# Editing a minibinder against a DUF2116 family Zn-ribbon protein

The starting design is an 80-residue helical minibinder that rests mainly through its second and third helices on the target, a DUF2116 family Zn-ribbon domain-containing protein from a Rikenellaceae bacterium. All structures and binding effects here are computed predictions, not measurements.

Target sequence: MGICKECGKELRGRSDKKFCSDMCRNSFHNKKRKTELIRIAEVNRILLRNNRIFNKFISEDEVFIDINQAIDEGVDLTHFTSIQINPSGETCFVCYDIGFIIKSRNMIKITKMSNS

Starting design: SFYRASREAMRRLRDRLAARLAPDEPVTLDQVLDAGEELKRENPEETVANNVYQLAAHAIFARNPDGMTLAEFIEELARQ

Folding the sequences together gives this model.
Amino acid sequence: MGICKECGKELRGRSDKKFCSDMCRNSFHNKKRKTELIRIAEVNRILLRNNRIFNKFISEDEVFIDINQAIDEGVDLTHFTSIQINPSGETCFVCYDIGFIIKSRNMIKITKMSNS
Amino acid sequence: SFYRASREAMRRLRDRLAARLAPDEPVTLDQVLDAGEELKRENPEETVANNVYQLAAHAIFARNPDGMTLAEFIEELARQ
């Protein structure tokens, strides 16, 4: 590619050059880092909201709730921090210290996670 | 990993629905869940994939309560 990734000006010199100056290279990478940090913060906000809502429902180590009830409270089921397979082979979608398992079309089980 | 299995599962669901519906045709939550159940019966050992069908379906339809065409559903599915 014969143009600067940051400013769009024509590049001169070596064929492997990507930026016309150190200023453009630094600006490009700073913008990329900032965009990544904004994205990470938004995802974390959603995950914390999920976790907070689950904590409202959980009165014991685990609780069954209606999936539509969870969604109505504001849970975003498409966001989780990790996936674990429990000893019975079930997939658990983890939001920090609480996970959820899909049990049927209309039911999820939420459960406290522990580190062994 | 889950993301590779999830992407393949979403492709299978897309292909199953596209075989039955035109892109501008409405799709319902029940149609998506039924297609997912068919895929579950065909591949019962793929527990992660089988959960992905329900997870995606419920999440997408919760965000689009007025309904959507197949093309719109496929676009939403790709965002997962």

On binder helix 3, N51, Q54, L55, H58 and A62 cover a hydrophobic surface formed by target I67, I71, L77, F93, F100 and I102. On helix 2, D30 and D34 form salt bridges with target R105, while L33 lies against it. Binder F2 reaches target F80 and I83. Each mutant is made from, and compared with, the parent sequence, meaning the best design so far.

## 1. F2Y/Y3L/Q54R

Problem: Is predicted binding up, down or flat after F2Y/Y3L/Q54R?

Solution: Down. In the binder's N-terminal loop, F2 meets target F80 and I83, while Y3 has no stable partner. On helix 3, Q54 touches target I102 and hydrogen-bonds to the S104 backbone. The mutant cannot be placed reliably, and no single edit can be blamed.

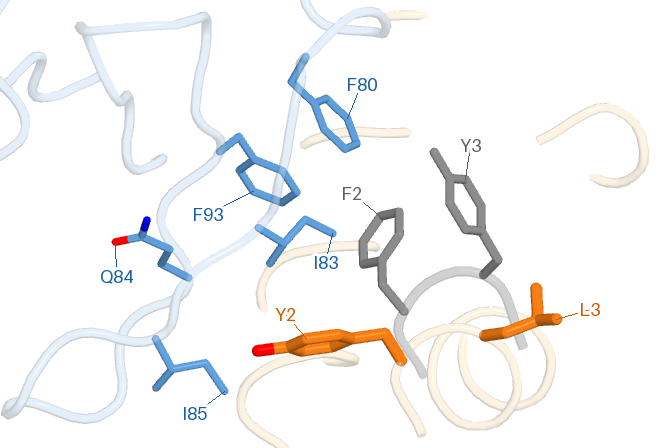
F2Y and Y3L near target F80, I83 and I85, with old side chains gray, new ones orange and target residues blue. In every panel, a dashed line is a polar contact in that particular model; the description keeps to bonds found in a majority of the models.

## 2. A62L

Problem: Is the modeled effect of A62L on affinity enhancing, neutral or detrimental?

Solution: Detrimental. A62 on helix 3 sits against target I71, and with leucine the binding arrangement becomes uncertain. The larger side chain may not fit there.

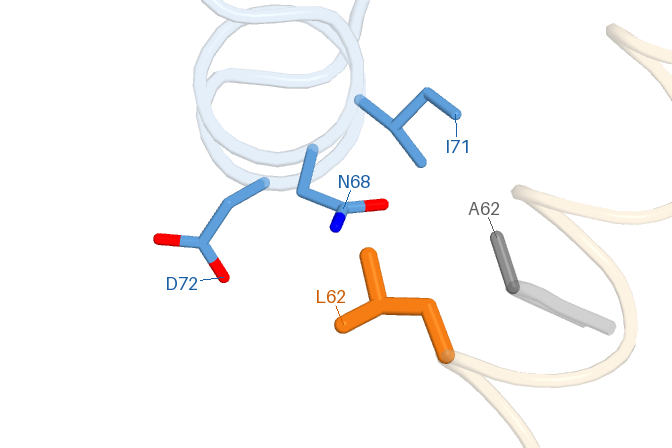
A62L beside target N68, I71 and D72.

## 3. L55V

Problem: Does L55V help or hurt predicted binding?

Solution: Neither, so leucine stays. Valine at this helix 3 position still reaches target L77, F93 and I102, but not F100. Binder F2 also loses target F80, while binder V52 gains target F93, perhaps compensating.

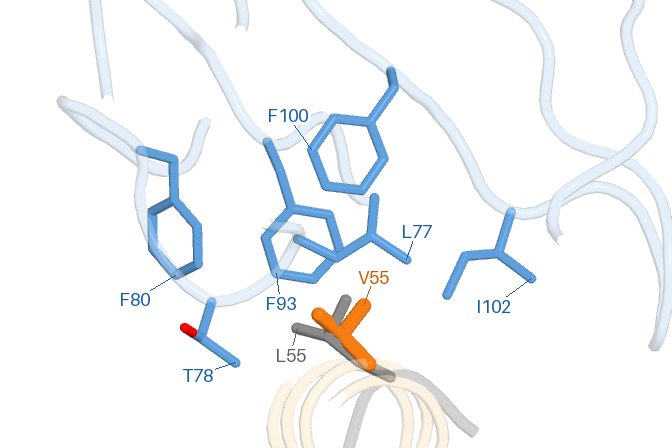
L55V among target L77, F93, F100 and I102.

## 4. E37K

Problem: True or false: E37K changes computed binding very little.

Solution: False; it deteriorates. E37 on helix 2 only grazes target R105, and the mutant has no dependable placement. A positive lysine plausibly repels that arginine.

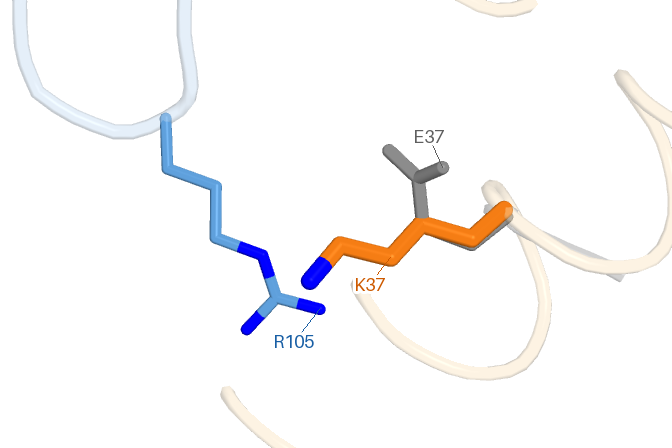
E37K overlaid on the parent's pose, near target R105.

## 5. L33A

Problem: How should L33A rank against the parent sequence in predicted binding?

Solution: Below it. L33 on helix 2 lies against target R105. Alanine is probably too short to give that support, though the mutant's contacts remain uncertain.

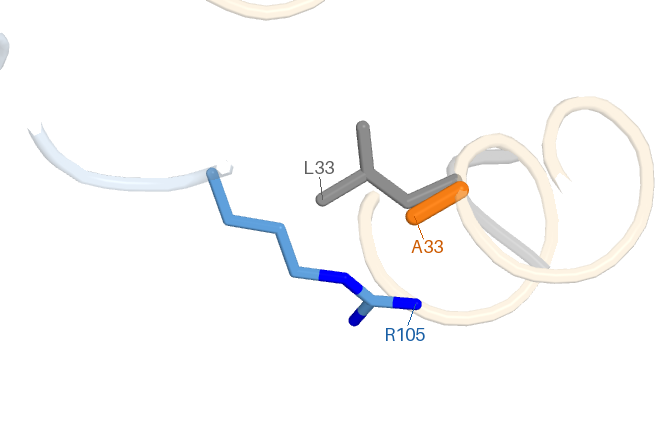
L33A overlaid on the parent's pose, beside target R105.

## 6. L33E/E37D/Q80Y

Problem: How is L33E/E37D/Q80Y expected to change affinity?

Solution: It probably lowers it. Near target R105, helix 2 trades a hydrophobic side chain for a charged one and shortens an acid. Terminal Q80, which skims target T78, becomes aromatic. No convincing complex emerges, and the edits' effects cannot be separated.

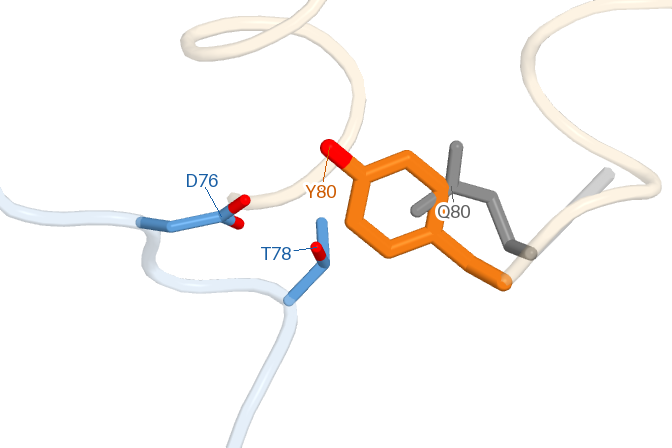
Q80Y overlaid on the parent's pose, near target D76 and T78.

## 7. Q80E

Problem: Is modeled binding up, down or flat after Q80E?

Solution: Flat, and the edit is dropped. The binder's last residue hardly meets target T78, so little may be at stake, although the mutant's placement is doubtful.

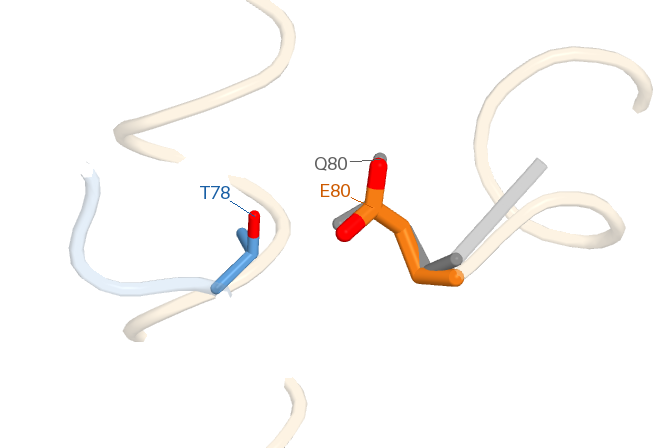
Q80E near target T78.

## 8. F2V

Problem: Is the predicted effect of F2V enhancing, neutral or detrimental?

Solution: Neutral, so F2 stays. This loop residue's aromatic contact with target F80 and I83 seems dispensable, but the model is too uncertain to show what valine does instead.

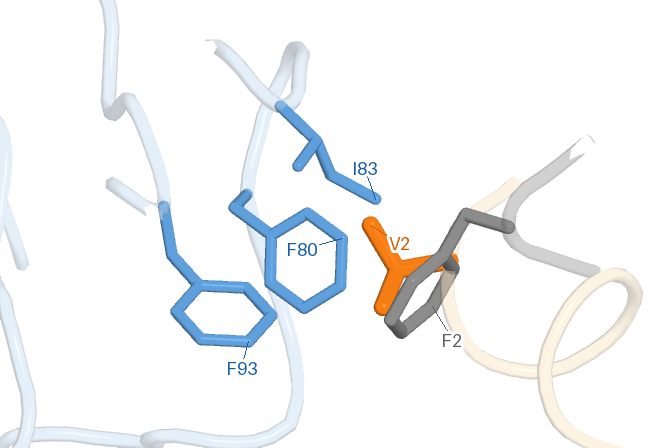
F2V overlaid on the parent's pose, near target F80, I83 and F93.

## 9. D30Y

Problem: Does D30Y help or hurt computed binding?

Solution: It hurts. Bulky, neutral tyrosine cannot keep the salt bridge from helix 2 to target R105, and the mutant finds no clear position. Either size or lost charge could be responsible.

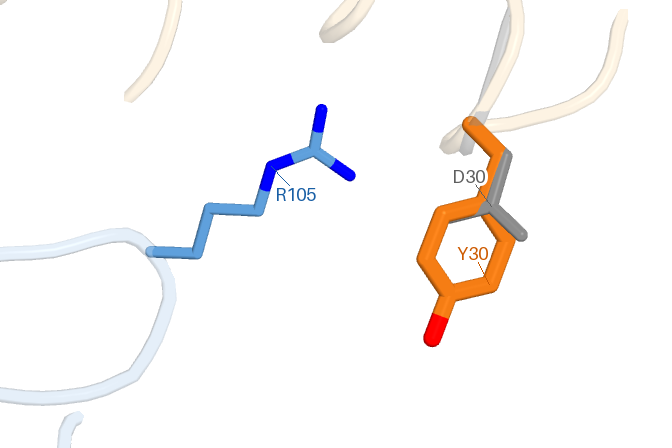
D30Y overlaid on the parent's pose, beside target R105.

## 10. D30Q

Problem: True or false: D30Q changes predicted binding very little.

Solution: False; it weakens, and the complex is again poorly defined. Glutamine is polar and smaller than tyrosine, but also uncharged, suggesting that target R105 needs a negative partner here.

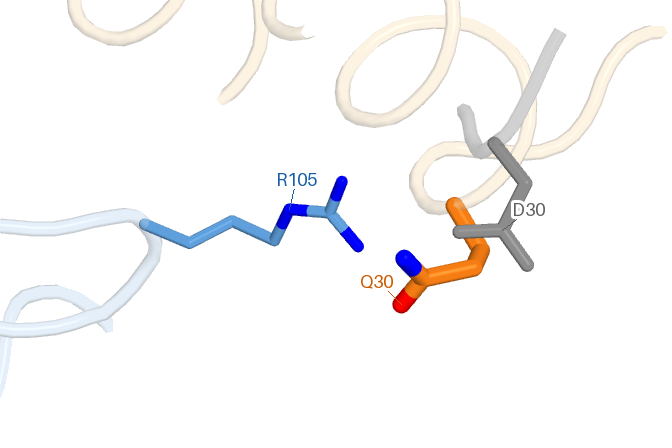
D30Q beside target R105.

## 11. L70R

Problem: How should L70R rank against the parent sequence in modeled binding?

Solution: Far above it, and this mutant becomes the parent sequence. Neither leucine nor arginine at this helix 4 position holds a contact with the target. Elsewhere, binder E37 gains a salt bridge to target R105. The effect appears indirect, and the contacts do not explain how it arises.

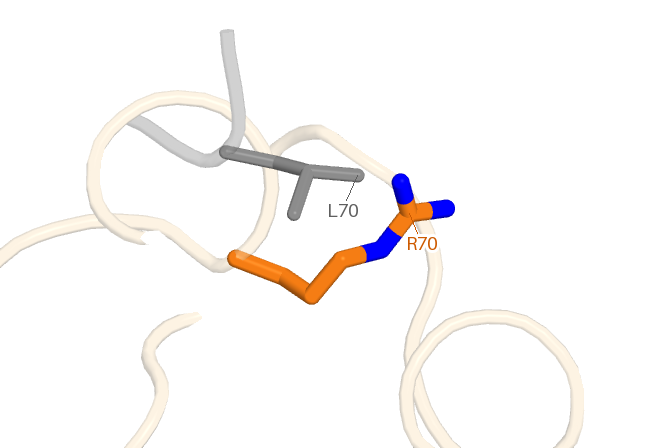
L70R, with no target residue close enough to draw.

## 12. H58R

Problem: How is H58R expected to change affinity?

Solution: It probably lowers it sharply. Like histidine, arginine on helix 3 touches target I67 and hydrogen-bonds to the R105 backbone, but it leans on target R105 in place of N106. Binder E37 loses its salt bridge, and binder N51 loses target I102. Added length and positive charge may disturb this site.

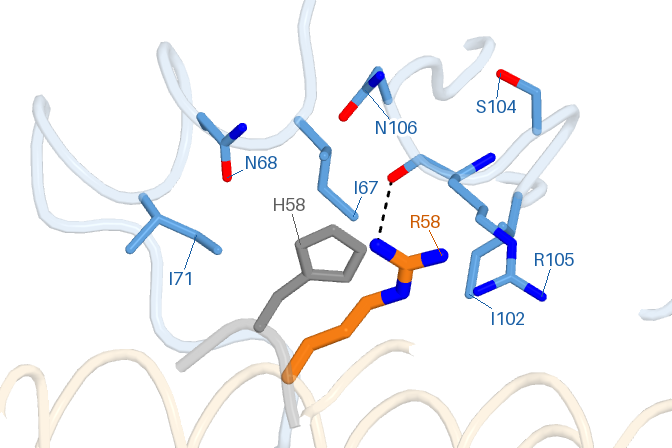
H58R among target I67, I102, R105 and N106.

## 13. V52R

Problem: Is predicted binding up, down or flat after V52R?

Solution: Up, and V52R joins L70R in the parent sequence. Valine on helix 3 touches target F93, whereas arginine reaches F80 too. Its long chain and flat, charged tip may suit these aromatic rings, outweighing the loss of contact between binder L55 and target F100.

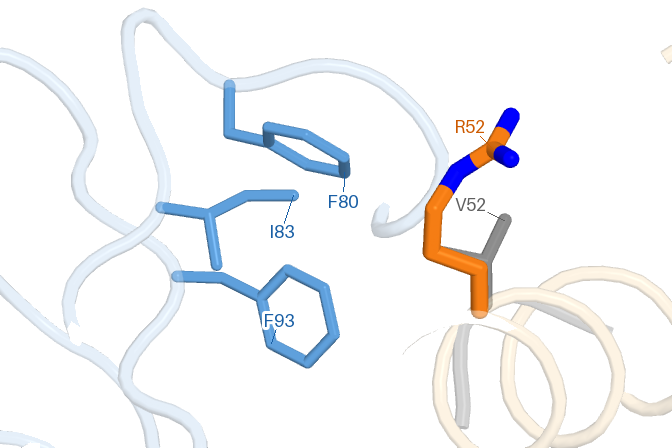
V52R beside target F80, I83 and F93.

## 14. L33W/H58Q/A59S

Problem: Is the computed effect of L33W/H58Q/A59S enhancing, neutral or detrimental?

Solution: Strongly detrimental. Binder W33 spreads beyond target R105 to I102 and S104. Q58 keeps histidine's contacts and also presses against target R105, while S59 on helix 3 only brushes target I71. Binder L55 regains target F100, but binder Q54 loses target I102, and D34 and E37 lose their salt bridges. Crowding around target R105 is plausible, though no edit is isolated.

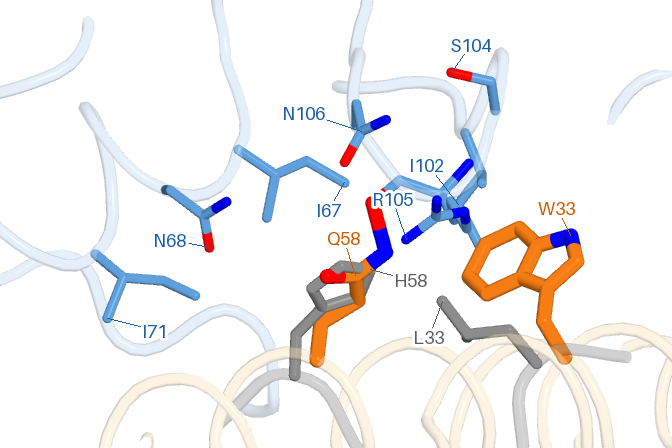
H58Q and L33W around target I67, I102, S104 and R105.

## 15. F2R/G36L/A59M

Problem: Does F2R/G36L/A59M help or hurt predicted binding?

Solution: It helps, and all three edits enter the parent sequence. Where A59 scarcely reaches target I71 and T78, methionine nestles against I71, D76, L77 and T78. Binder F2 has no lasting contact by now, and R2 merely grazes target I83. Position 36 on helix 2 engages the target neither before nor after.

Binder N51 gains target T91 and binder L55 recovers target F100, while binder Q54 loses target I102 and a hydrogen bond to the R105 backbone. Flexible methionine filling spare room is a likely explanation, but it is not tested alone.

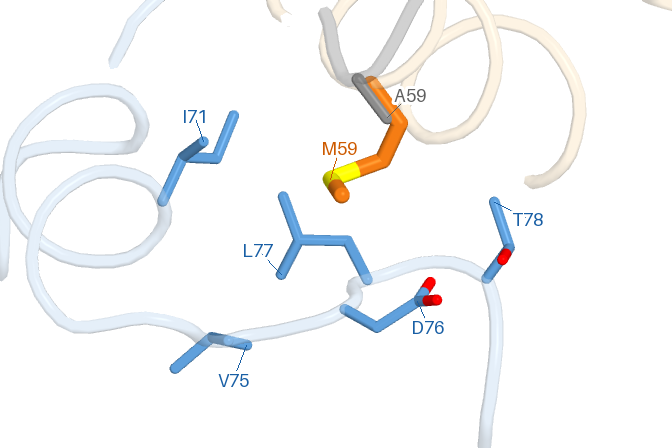
A59M beside target I71, D76, L77 and T78.

## 16. Y3M/L55I/H58F

Problem: True or false: Y3M/L55I/H58F changes modeled binding very little.

Solution: False; it deteriorates greatly. In the parent sequence, loop residue Y3 rests on target I85, L55 fills the hydrophobic patch, and H58 bonds to the target R105 backbone. Phenylalanine's ring cannot make that hydrogen bond, and isoleucine branches differently from leucine. Without a trustworthy complex, the cause stays open.

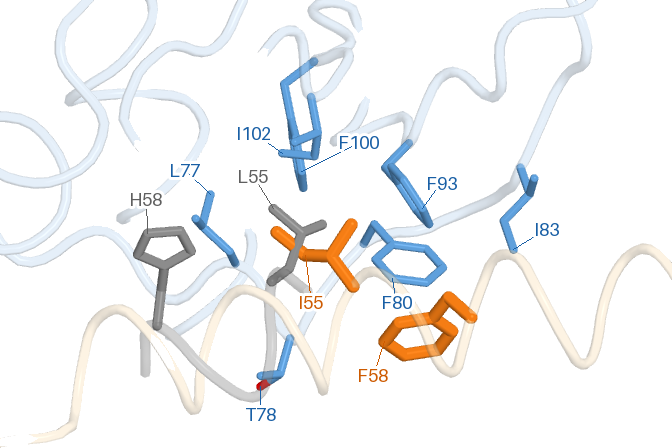
L55I and H58F, with target L77, F93, F100 and I102.

## The resulting design and what the target wants

The best design carries F2R/G36L/V52R/A59M/L70R and is predicted to bind far better than the start.

Final sequence: SRYRASREAMRRLRDRLAARLAPDEPVTLDQVLDALEELKRENPEETVANNRYQLAAHMIFARNPDGMTRAEFIEELARQ

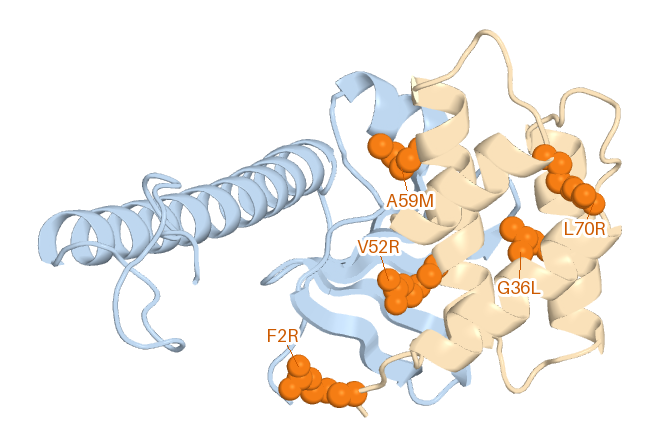
The final complex, with the target pale blue, the binder pale orange and side chains changed from the start as orange spheres.

The predictions favor an acidic cradle for target R105, built from binder D30, D34 and E37, with L33 as hydrophobic support. On helix 3, they favor an aliphatic residue at 55, where leucine and valine fare alike, histidine at 58, small alanine at 62, and arginine at 52 against target F80 and F93. Methionine at 59 looks suitable, with the caveat that it arrives alongside other edits. Away from the interface, arginine is strongly preferred to leucine at 70.

The predictions argue against neutralizing binder D30, reversing the charge of E37, trimming L33 to alanine, enlarging A62 to leucine or replacing H58.